Scientist: How does an antibody get a grip on a surface where greasy side chains lie among charged and hydrogen-bonding ones, spread over helices, strands and loops? That is the problem posed by this site on a DNA-binding XRE family transcriptional regulator from Convivina.

The target sequence is: MTFGSVKDDLRFQAVVVNDGRIEERDQRIYDNFREASNRVRVLTERTGKVWAFTTIKPNQYVNKFKQAREATGLSQEELALKSGVNLKAIRSLEVGKGNAGSYVLSRLSQWLNTPVDVMKGWN

The starting antibody Fv is: VH: EVQLVQSGAEVKKPGSSVKVSCKASGGTFSLYYISWVRQAPGQGLEWMGVIFPDSDIPNYAQKFQGRVTITADESTSTAYMELSSLRSEDTAVYYCARGSMTPKPLLFDYWGQGTLVTVSS VL: NFMLTQPHSVSESPGKTVTISCTRSSGSIGGSYVQWYQQRPGSAPTTVIYEDKRRPSGVPDRFSGSIDSSSNSASLTISGLKTEDEADYYCQSSDRSGITWVFGGGTKLTVL

Structure prediction before any mutation:
């Protein structure tokens, strides 16, 4: 059952904007204001740049999990079968609706040819 | 520096629609959102919805879903709220408020002056 | 969804301290940020607290916000009350996403 038409697809991404253009995107995608606000605050402190966040639809961002899977030539279904990770979980990660924990990342690491520590930064 | 100026008061008949504008002046228009809040006479604040102009994505309170349309025009720095199928209980002052998408995103830094909409026969 | 319940009115003398409560009916109060707004008659609201306890520039430090997980509530505390503090006060919070908002019913503060 869906309770809000646009809300279920709404995501947030930290960005640096200069002269009305996005010049830098953080790779993390959030489904709530609180986490996005905290990320913007952390990035602003760490980098000395003024970060903000923007709203995005799933099709408006580059998803690193999807890129990694496509580089291997595996379909989502093939990755699910080989890794033992639920197909719905893989699909959710690739549209920014999921947040993989250590267990899921360890299962995906060998099949995506990507270290767990690198994939933690994609969440 | 930034001011939100809303369109003037309106008197409407039941069953009609109203469209209230909210124009931002001054400052740099980017990376903020506009929320609409109404207040019936002698009553509290009631949230109606929000729009994120950079992605043109609105989100509405469930009570108003199907009757409200919130839009923004970045070229004129103006947001709009349209409420249809008006009833007498829609008589209220309608406010726009702006929040920043920078490190203080839950701080409404500017409110419009309010627009009285009266719905009567 | 959820409701935020505030007392209808509170009163206190100048120089004293008042606390206005805001109780969330479902979901954790600590799972979303709480804002507080002041509204004087005939005026638009202004923010006095955001993100549970942060003050916007220009808001005196006698205004403070707090969260109590055990009662599932937020509180606005105003110390050193002044007559200019007489106003309506509203809490506001959101669902987990942060973009669907709910206001409390409001509290009339009278400074006697």
């Amino acid at each position: 059952m869906t309770f809000g038409s646009v809300k279920d697809d709404l995501r947030f991404q930290a960005v640096v904007v200069n002269d009305g253009r996005i010049e830098e995107r953080d790779q993390r995608i959030y489904d709530n204001f609180r986490e996005a606000s905290n990320r913007v605050r952390v990035l602003t402190e760490r980098t000395g740049k003024v970060w903000a966040f923007t709203t995005i639809k799933p099709n408006q961002y580059v998803n690193k999990f999807k890129q990694a899977r496509e580089a291997t030539g595996l379909s989502q279904e093939e990755l699910a079968l080989k890794s033992g990770v639920n197909l719905k979980a893989i699909r959710s990660l690739e549209v920014g609706k999921g947040n993989a924990g250590s267990y899921v990342l360890s299962r995906l690491s060998q099949w995506l040819n990507t270290p767990v520590d690198v994939m933690k930064g994609w969440n | 520096e930034v001011q939100l100026v809303q369109s003037g008061a309106e008197v409407k008949k039941p069953g009609s629609s109203v469209k209230v504008s909210c124009k931002a002046s001054g400052g740099t228009f980017s990376l903020y959102y506009i929320s609409w809040v109404r207040q019936a006479p002698g009553q509290g604040l009631e949230w109606m919805g929000v729009i994120f102009p950079d992605s043109d994505i609105p989100n509405y309170a469930q009570k108003f879903q199907g009757r409200v349309t919130i839009t923004a025009d970045e070229s004129t720095s103006t947001a709009y709220m349209e409420l249809s199928s008006l009833r007498s209980e829609d008589t209220a002052v309608y406010y726009c408020a702006r929040g920043s998408m920078t490190p203080k995103p839950l701080l409404f830094d500017y409110w419009g002056q309010g627009t009285l909409v009266t719905v009567s026969s | 969804n959820f409701m935020l319940t505030q007392p209808h009115s509170v009163s206190e003398s100048p120089g004293k301290t008042v606390t206005i409560s805001c109780t969330r009916s479902s979901g954790s109060i600590g799972g979303s940020y709480v804002q507080w707004y002041q509204q004087r008659p005939g005026s638009a609201p202004t923010t006095v607290i955001y993100e549970d306890k942060r003050r916007p520039s220009g808001v005196p430090d006698r205004f403070s916000g707090s969260i109590d997980s055990s009662s599932n509530s937020a509180s606005l505390t105003i110390s050193g009350l002044k007559t200019e503090d007489e106003a309506d006060y509203y809490c506001q919070s959101s669902d987990r996403s942060g973009i669907t908002w709910v206001f409390g019913g409001g509290t009339k503060l009278t400074v006697l």

Colleague: It has to cover the nonpolar groups while leaving the polar ones with partners or water. All the structures and binding effects I describe come from a prediction model, and none from laboratory measurement. I call antibody residues heavy or light, numbered sequentially along each chain rather than by an antibody scheme. Each mutant is made from the baseline, the best design so far, and compared with it.

Scientist: What happens with light Y33->Q + light D95->Q?

Colleague: Light Y33, in CDR-L1, rests against target R34 and hydrogen-bonds to target N38, while light D95, in CDR-L3, forms a salt bridge with target K7. The pair is predicted to be harmful, so the baseline stays. No reliable bound arrangement emerges. Glutamine offers neither an aromatic face nor a negative charge, and either loss could be responsible.

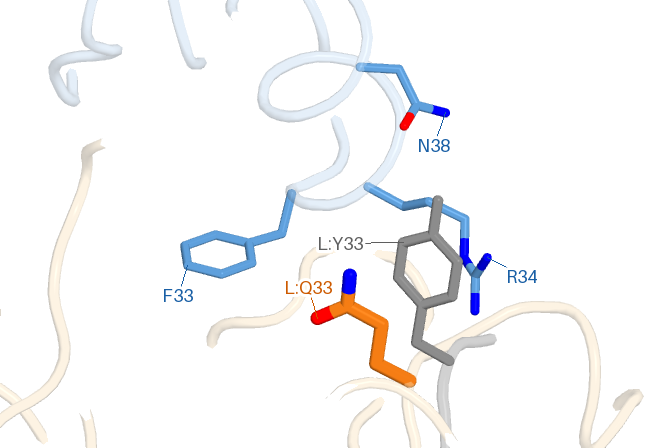
Light Y33->Q is shown near target F33, R34 and N38, with the old side chain gray, the new one orange and target residues blue. In every panel, a dashed line is a polar contact in that particular model; the text counts only contacts that most of the models share.

Scientist: And the tyrosine on the other chain, heavy Y33->A?

Colleague: This CDR-H1 ring lies against target F33. Cutting it back is predicted to be harmful, and the edit is dropped. The mutant cannot be placed on the target with confidence. A methyl group is probably too short to cover the phenylalanine as the ring does.

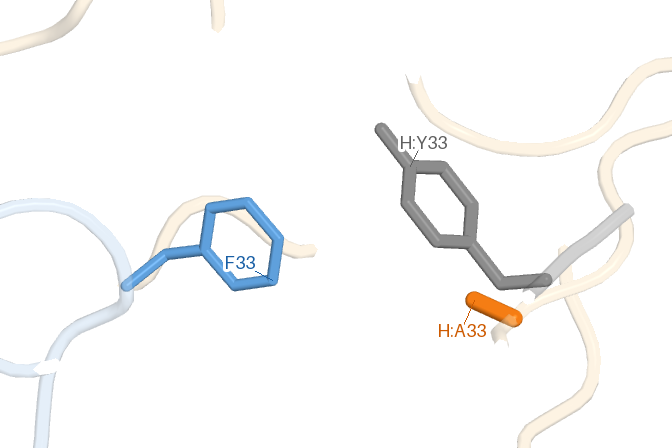
Heavy Y33->A is shown beside target F33.

Scientist: What about heavy S55->D?

Colleague: The serine, in CDR-H2, hydrogen-bonds to target T55. Aspartate here is predicted to be harmful, so serine stays. The new contacts are uncertain, but aspartate is larger, lacks the hydroxyl donor and puts another negative charge beside heavy D54. Any of these might unsettle this polar spot.

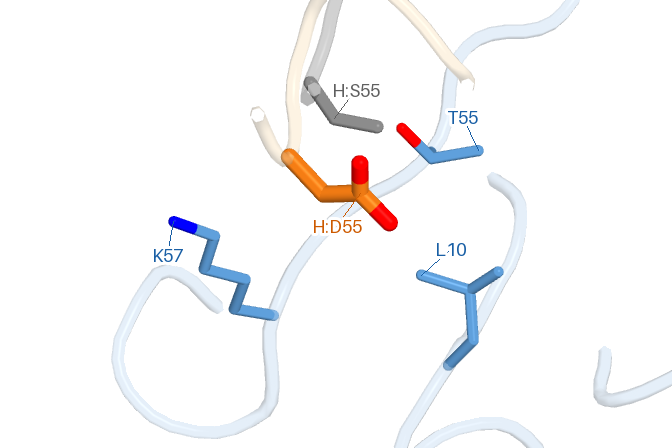
Heavy S55->D is shown with target L10, T55 and K57.

Scientist: How does heavy S55->L + heavy P105->Y fare?

Colleague: Heavy S55 has that bond to target T55, and heavy P105, in CDR-H3, has no consistent target contact in this baseline. Together the edits are predicted to be harmful, and neither is kept. There is no trustworthy complex to inspect. Leucine's side chain cannot replace the hydrogen bond, and tyrosine adds bulk while removing proline's restraint on the loop, so both are suspects.

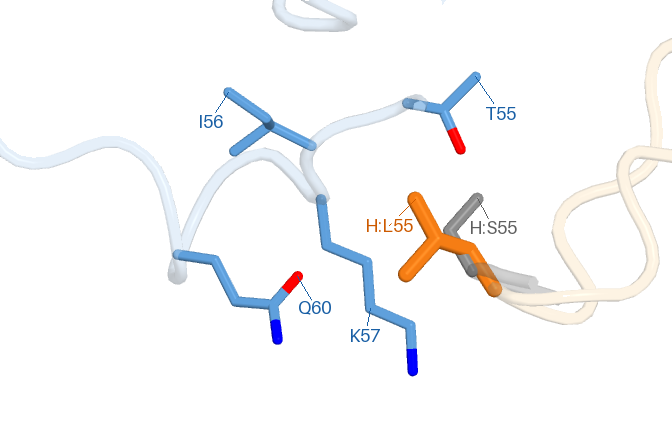
Heavy S55->L is shown near target T55, I56, K57 and Q60.

Scientist: What does heavy I57->L do?

Colleague: This CDR-H2 isoleucine touches target V6, L10 and K57. The swap is predicted to be harmless, with no real gain, so the baseline keeps isoleucine. Leucine still meets target V6 and L10, though no longer K57. That suggests a similarly sized hydrocarbon is enough to cover the nonpolar pair.

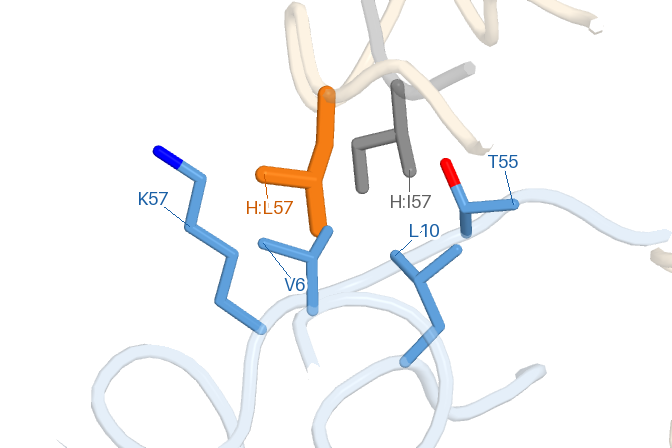
Heavy I57->L is shown with target V6, L10, T55 and K57.

Scientist: And heavy F52->L, in the same loop?

Colleague: The phenylalanine sits against target L10 and T55. Leucine is predicted to be harmful and is not carried forward. How this mutant would sit on the target is unresolved. Since leucine is also hydrophobic, the ring's reach or flat shape probably matters.

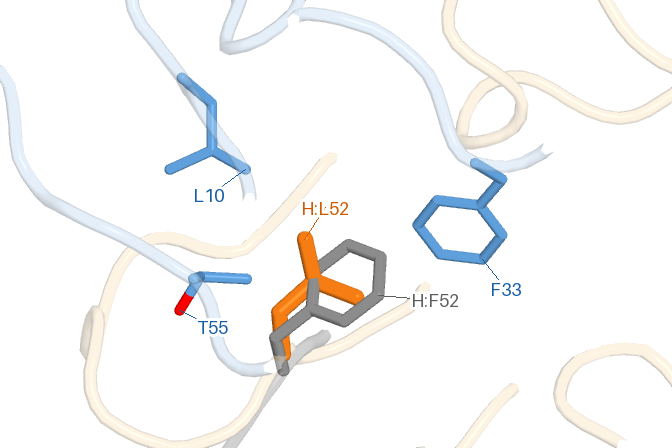
Heavy F52->L is shown near target L10, F33 and T55.

Scientist: What comes of heavy L31->I + heavy T102->V?

Colleague: Heavy L31, in CDR-H1, contacts target V17 and A52, and heavy T102, in CDR-H3, also meets target A52. This mutant is predicted to be harmless but about level with the baseline, which stays. The isoleucine only grazes target V17, the valine keeps the contact with target A52, and the backbone of light G30 loses its hydrogen bond to target R34. Both edits roughly preserve size, which may be why they are tolerated, although opposing effects could also cancel.

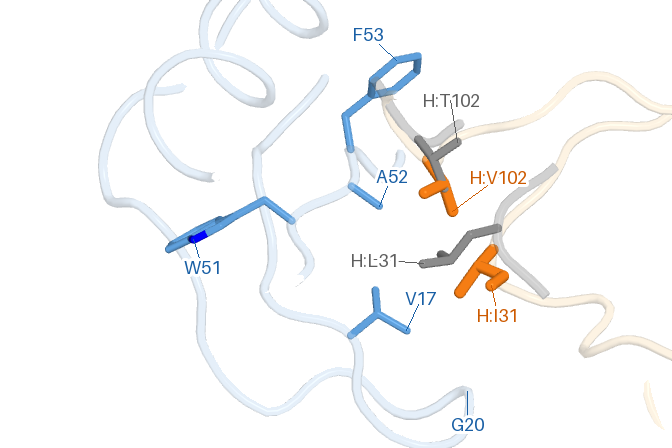
Heavy L31->I + heavy T102->V is shown with target V17, G20, W51, A52 and F53.

Scientist: How about heavy F52->M + heavy S55->H?

Colleague: These replace the ring lying against target L10 and T55 and the serine bonded to target T55. The combination is predicted to be harmful and is set aside. It yields no dependable binding geometry. I cannot divide the blame, but the result fits the other mutants at these positions in suggesting that CDR-H2 prefers an aromatic ring at heavy 52 and a small hydroxyl at heavy 55.

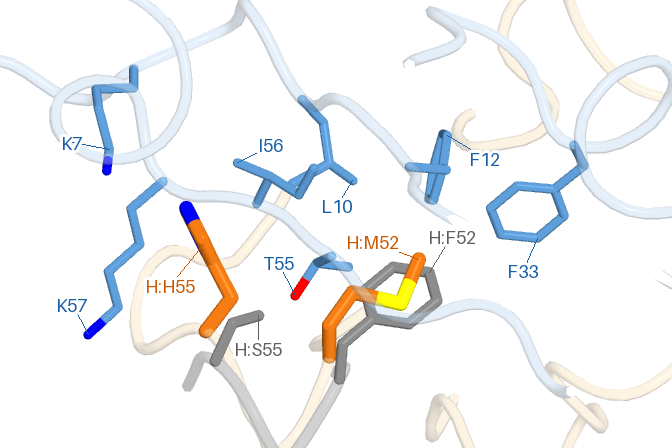
Heavy F52->M + heavy S55->H is shown with target K7, L10, F12, F33, T55, I56 and K57.

Scientist: What happens with heavy P103->A?

Colleague: This CDR-H3 proline leans on target V40, in a helix. Alanine is predicted to be helpful, and the mutant becomes the baseline. The new side chain only brushes target S37, V40 and R41, and light E51 loses its salt bridge to target R41, so the contacts do not explain the gain. Perhaps removing the proline ring lets the loop settle more comfortably.

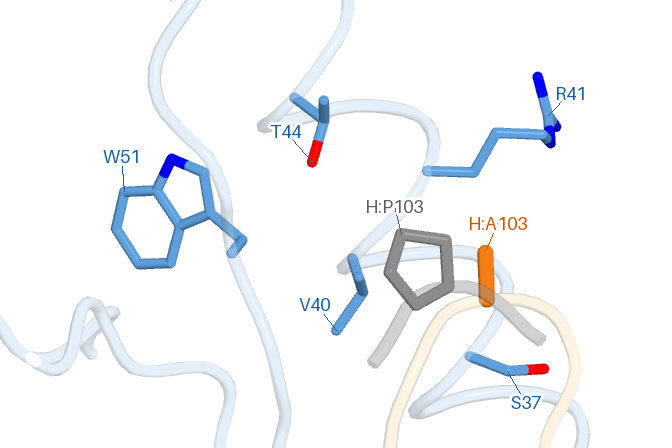
Heavy P103->A is shown near target S37, V40, R41, T44 and W51.

Scientist: From there, what does heavy P105->F + light I99->Y do?

Colleague: In this baseline, heavy P105 nestles against target F33, S37 and F53, and light I99, in CDR-L3, touches target K7, F12 and F33. The pair is predicted to be severely harmful, and neither edit stays.

The phenylalanine keeps the proline's partners. The tyrosine keeps the isoleucine's, adds target L10 and hydrogen-bonds to the backbone of target K7. Target R41 also gains a hydrogen bond with the heavy A103 backbone and regains its salt bridge with light E51. However, heavy Y33 loses contact with target F33. Added bulk may be displacing existing packing, though I cannot assign that to either edit alone.

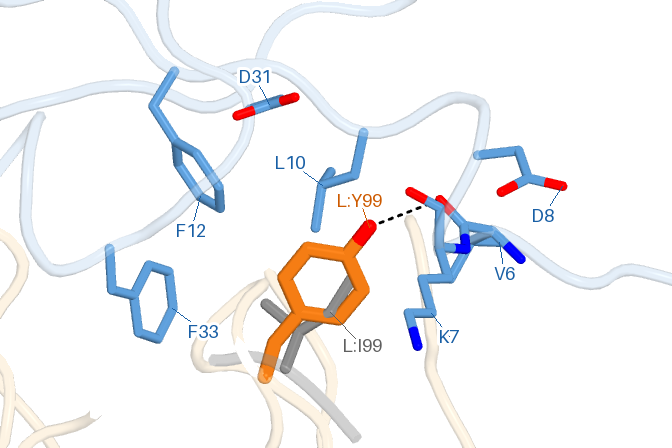
Light I99->Y is shown with target V6, K7, D8, L10, F12, D31 and F33.

Scientist: And heavy T102->S + heavy F108->L?

Colleague: Both are in CDR-H3. Heavy T102 now just skims target S37, V40 and F53, and heavy F108 has no lasting contact with the target. The edits are predicted to be helpful together, so both join heavy P103->A in the baseline. Serine skims the same residues, and leucine likewise makes no regular contact, leaving no visible cause. Smaller side chains might ease the loop's own packing, but neither edit can take sole credit.

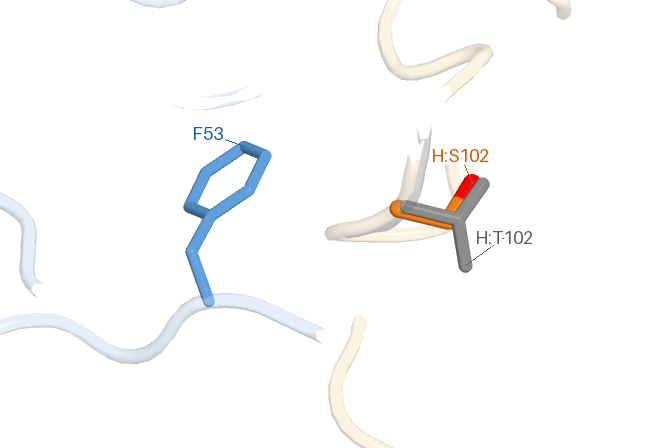
Heavy T102->S is shown beside target F53.

Scientist: What about light I99->W?

Colleague: In the current baseline, this isoleucine lies against target L10 and F12. Tryptophan is predicted to be very harmful, so isoleucine remains. The new ring reaches target F12, F33 and F53, and the salt bridge between light E51 and target R41 returns. Meanwhile heavy Y33 loses target F33, and heavy F52 loses target L10 and F33. As in the mutant with tyrosine here, a large ring seems to compete with the heavy chain for the same hydrophobic patch.

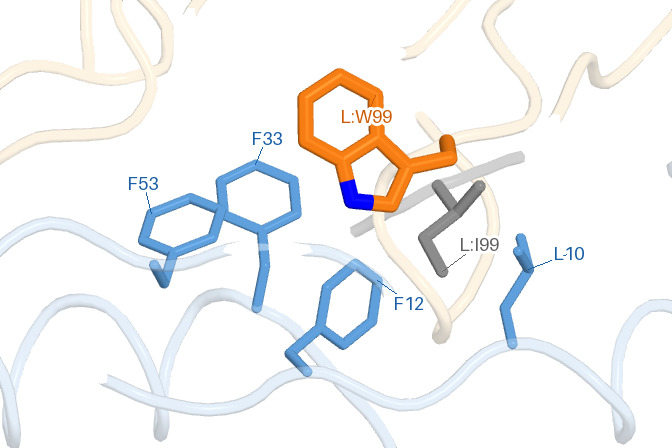
Light I99->W is shown with target L10, F12, F33 and F53.

Scientist: How does heavy P105->Q turn out?

Colleague: The proline still sits against target F33, S37 and F53. Replacing it is predicted to be strongly harmful, and the baseline is unchanged. No convincing complex is found. A flexible, polar amide is probably a poor match for those phenylalanines, and the loop may depend on proline's shape. The mutants carrying tyrosine or phenylalanine here are consistent with that dependence, though each includes another edit.

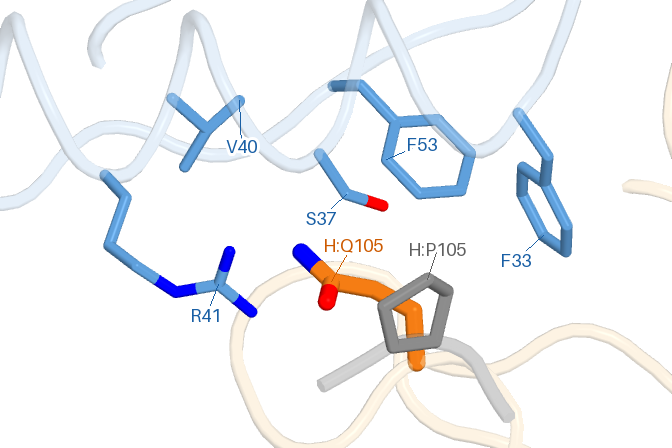
Heavy P105->Q is shown near target F33, S37, V40, R41 and F53.

Scientist: What does heavy L31->I do by itself?

Colleague: The leucine at this stage contacts target V17. The edit is predicted to be helpful and enters the baseline. Isoleucine keeps target V17 and adds target T54, while heavy I57 picks up target V6. Branching nearer the backbone may suit these strands in the present arrangement. The same edit gives no gain alongside heavy T102->V on the starting design, so its value appears to depend on the surrounding residues.

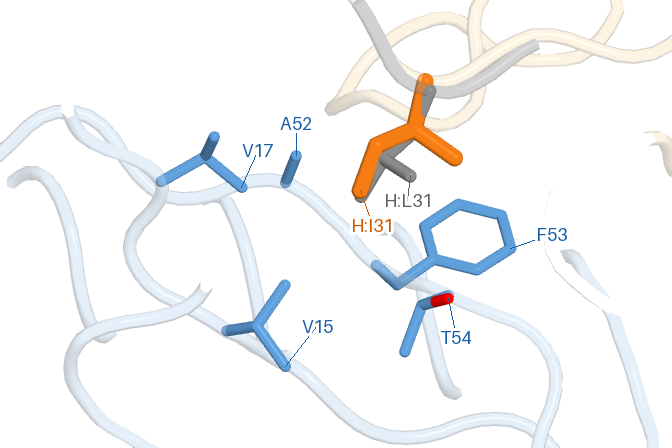
Heavy L31->I is shown with target V15, V17, A52, F53 and T54.

Scientist: Which design is best overall?

Colleague: The one carrying heavy L31->I + heavy T102->S + heavy P103->A + heavy F108->L. It is predicted to be far better than the start, with moderate confidence in its modelled interface.

Its sequence is: VH: EVQLVQSGAEVKKPGSSVKVSCKASGGTFSIYYISWVRQAPGQGLEWMGVIFPDSDIPNYAQKFQGRVTITADESTSTAYMELSSLRSEDTAVYYCARGSMSAKPLLLDYWGQGTLVTVSS VL: NFMLTQPHSVSESPGKTVTISCTRSSGSIGGSYVQWYQQRPGSAPTTVIYEDKRRPSGVPDRFSGSIDSSSNSASLTISGLKTEDEADYYCQSSDRSGITWVFGGGTKLTVL

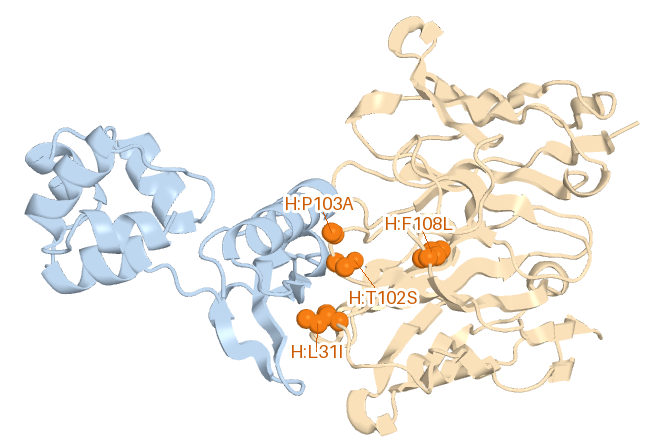
The whole final complex is shown with the target pale blue, the binder pale orange and the side chains that differ from the start as orange spheres.

Scientist: So what does this target want from a binder?

Colleague: The predictions favor closely fitted cover for target L10, F12, F33 and F53. That means aromatic rings at heavy Y33 and F52, compact proline at heavy P105 and a medium aliphatic side chain at light I99. Heavy M101 and L106 also lie on this patch, although no mutant tests them. Nearby, heavy I31 covers target V17 and T54, and heavy 57 accepts isoleucine or leucine against target V6 and L10.

Around that packing, the favored design has specific polar partners. Heavy D54 and the small heavy S55 hydrogen-bond to target T55, and the backbones of heavy M101 and light S97 pair with those of target F53 and F33, respectively. Acidic light D95 meets target K7 and aromatic light Y33 rests on target R34, though these are only tested together.

In CDR-H3, the predictions favor alanine at heavy 103, and serine at heavy 102 combined with leucine at heavy 108. They argue against removing the rings at heavy 33 and 52, enlarging heavy S55, replacing heavy P105 or putting a large aromatic at light 99, where new contacts appear to cost the heavy chain its hold on target F33.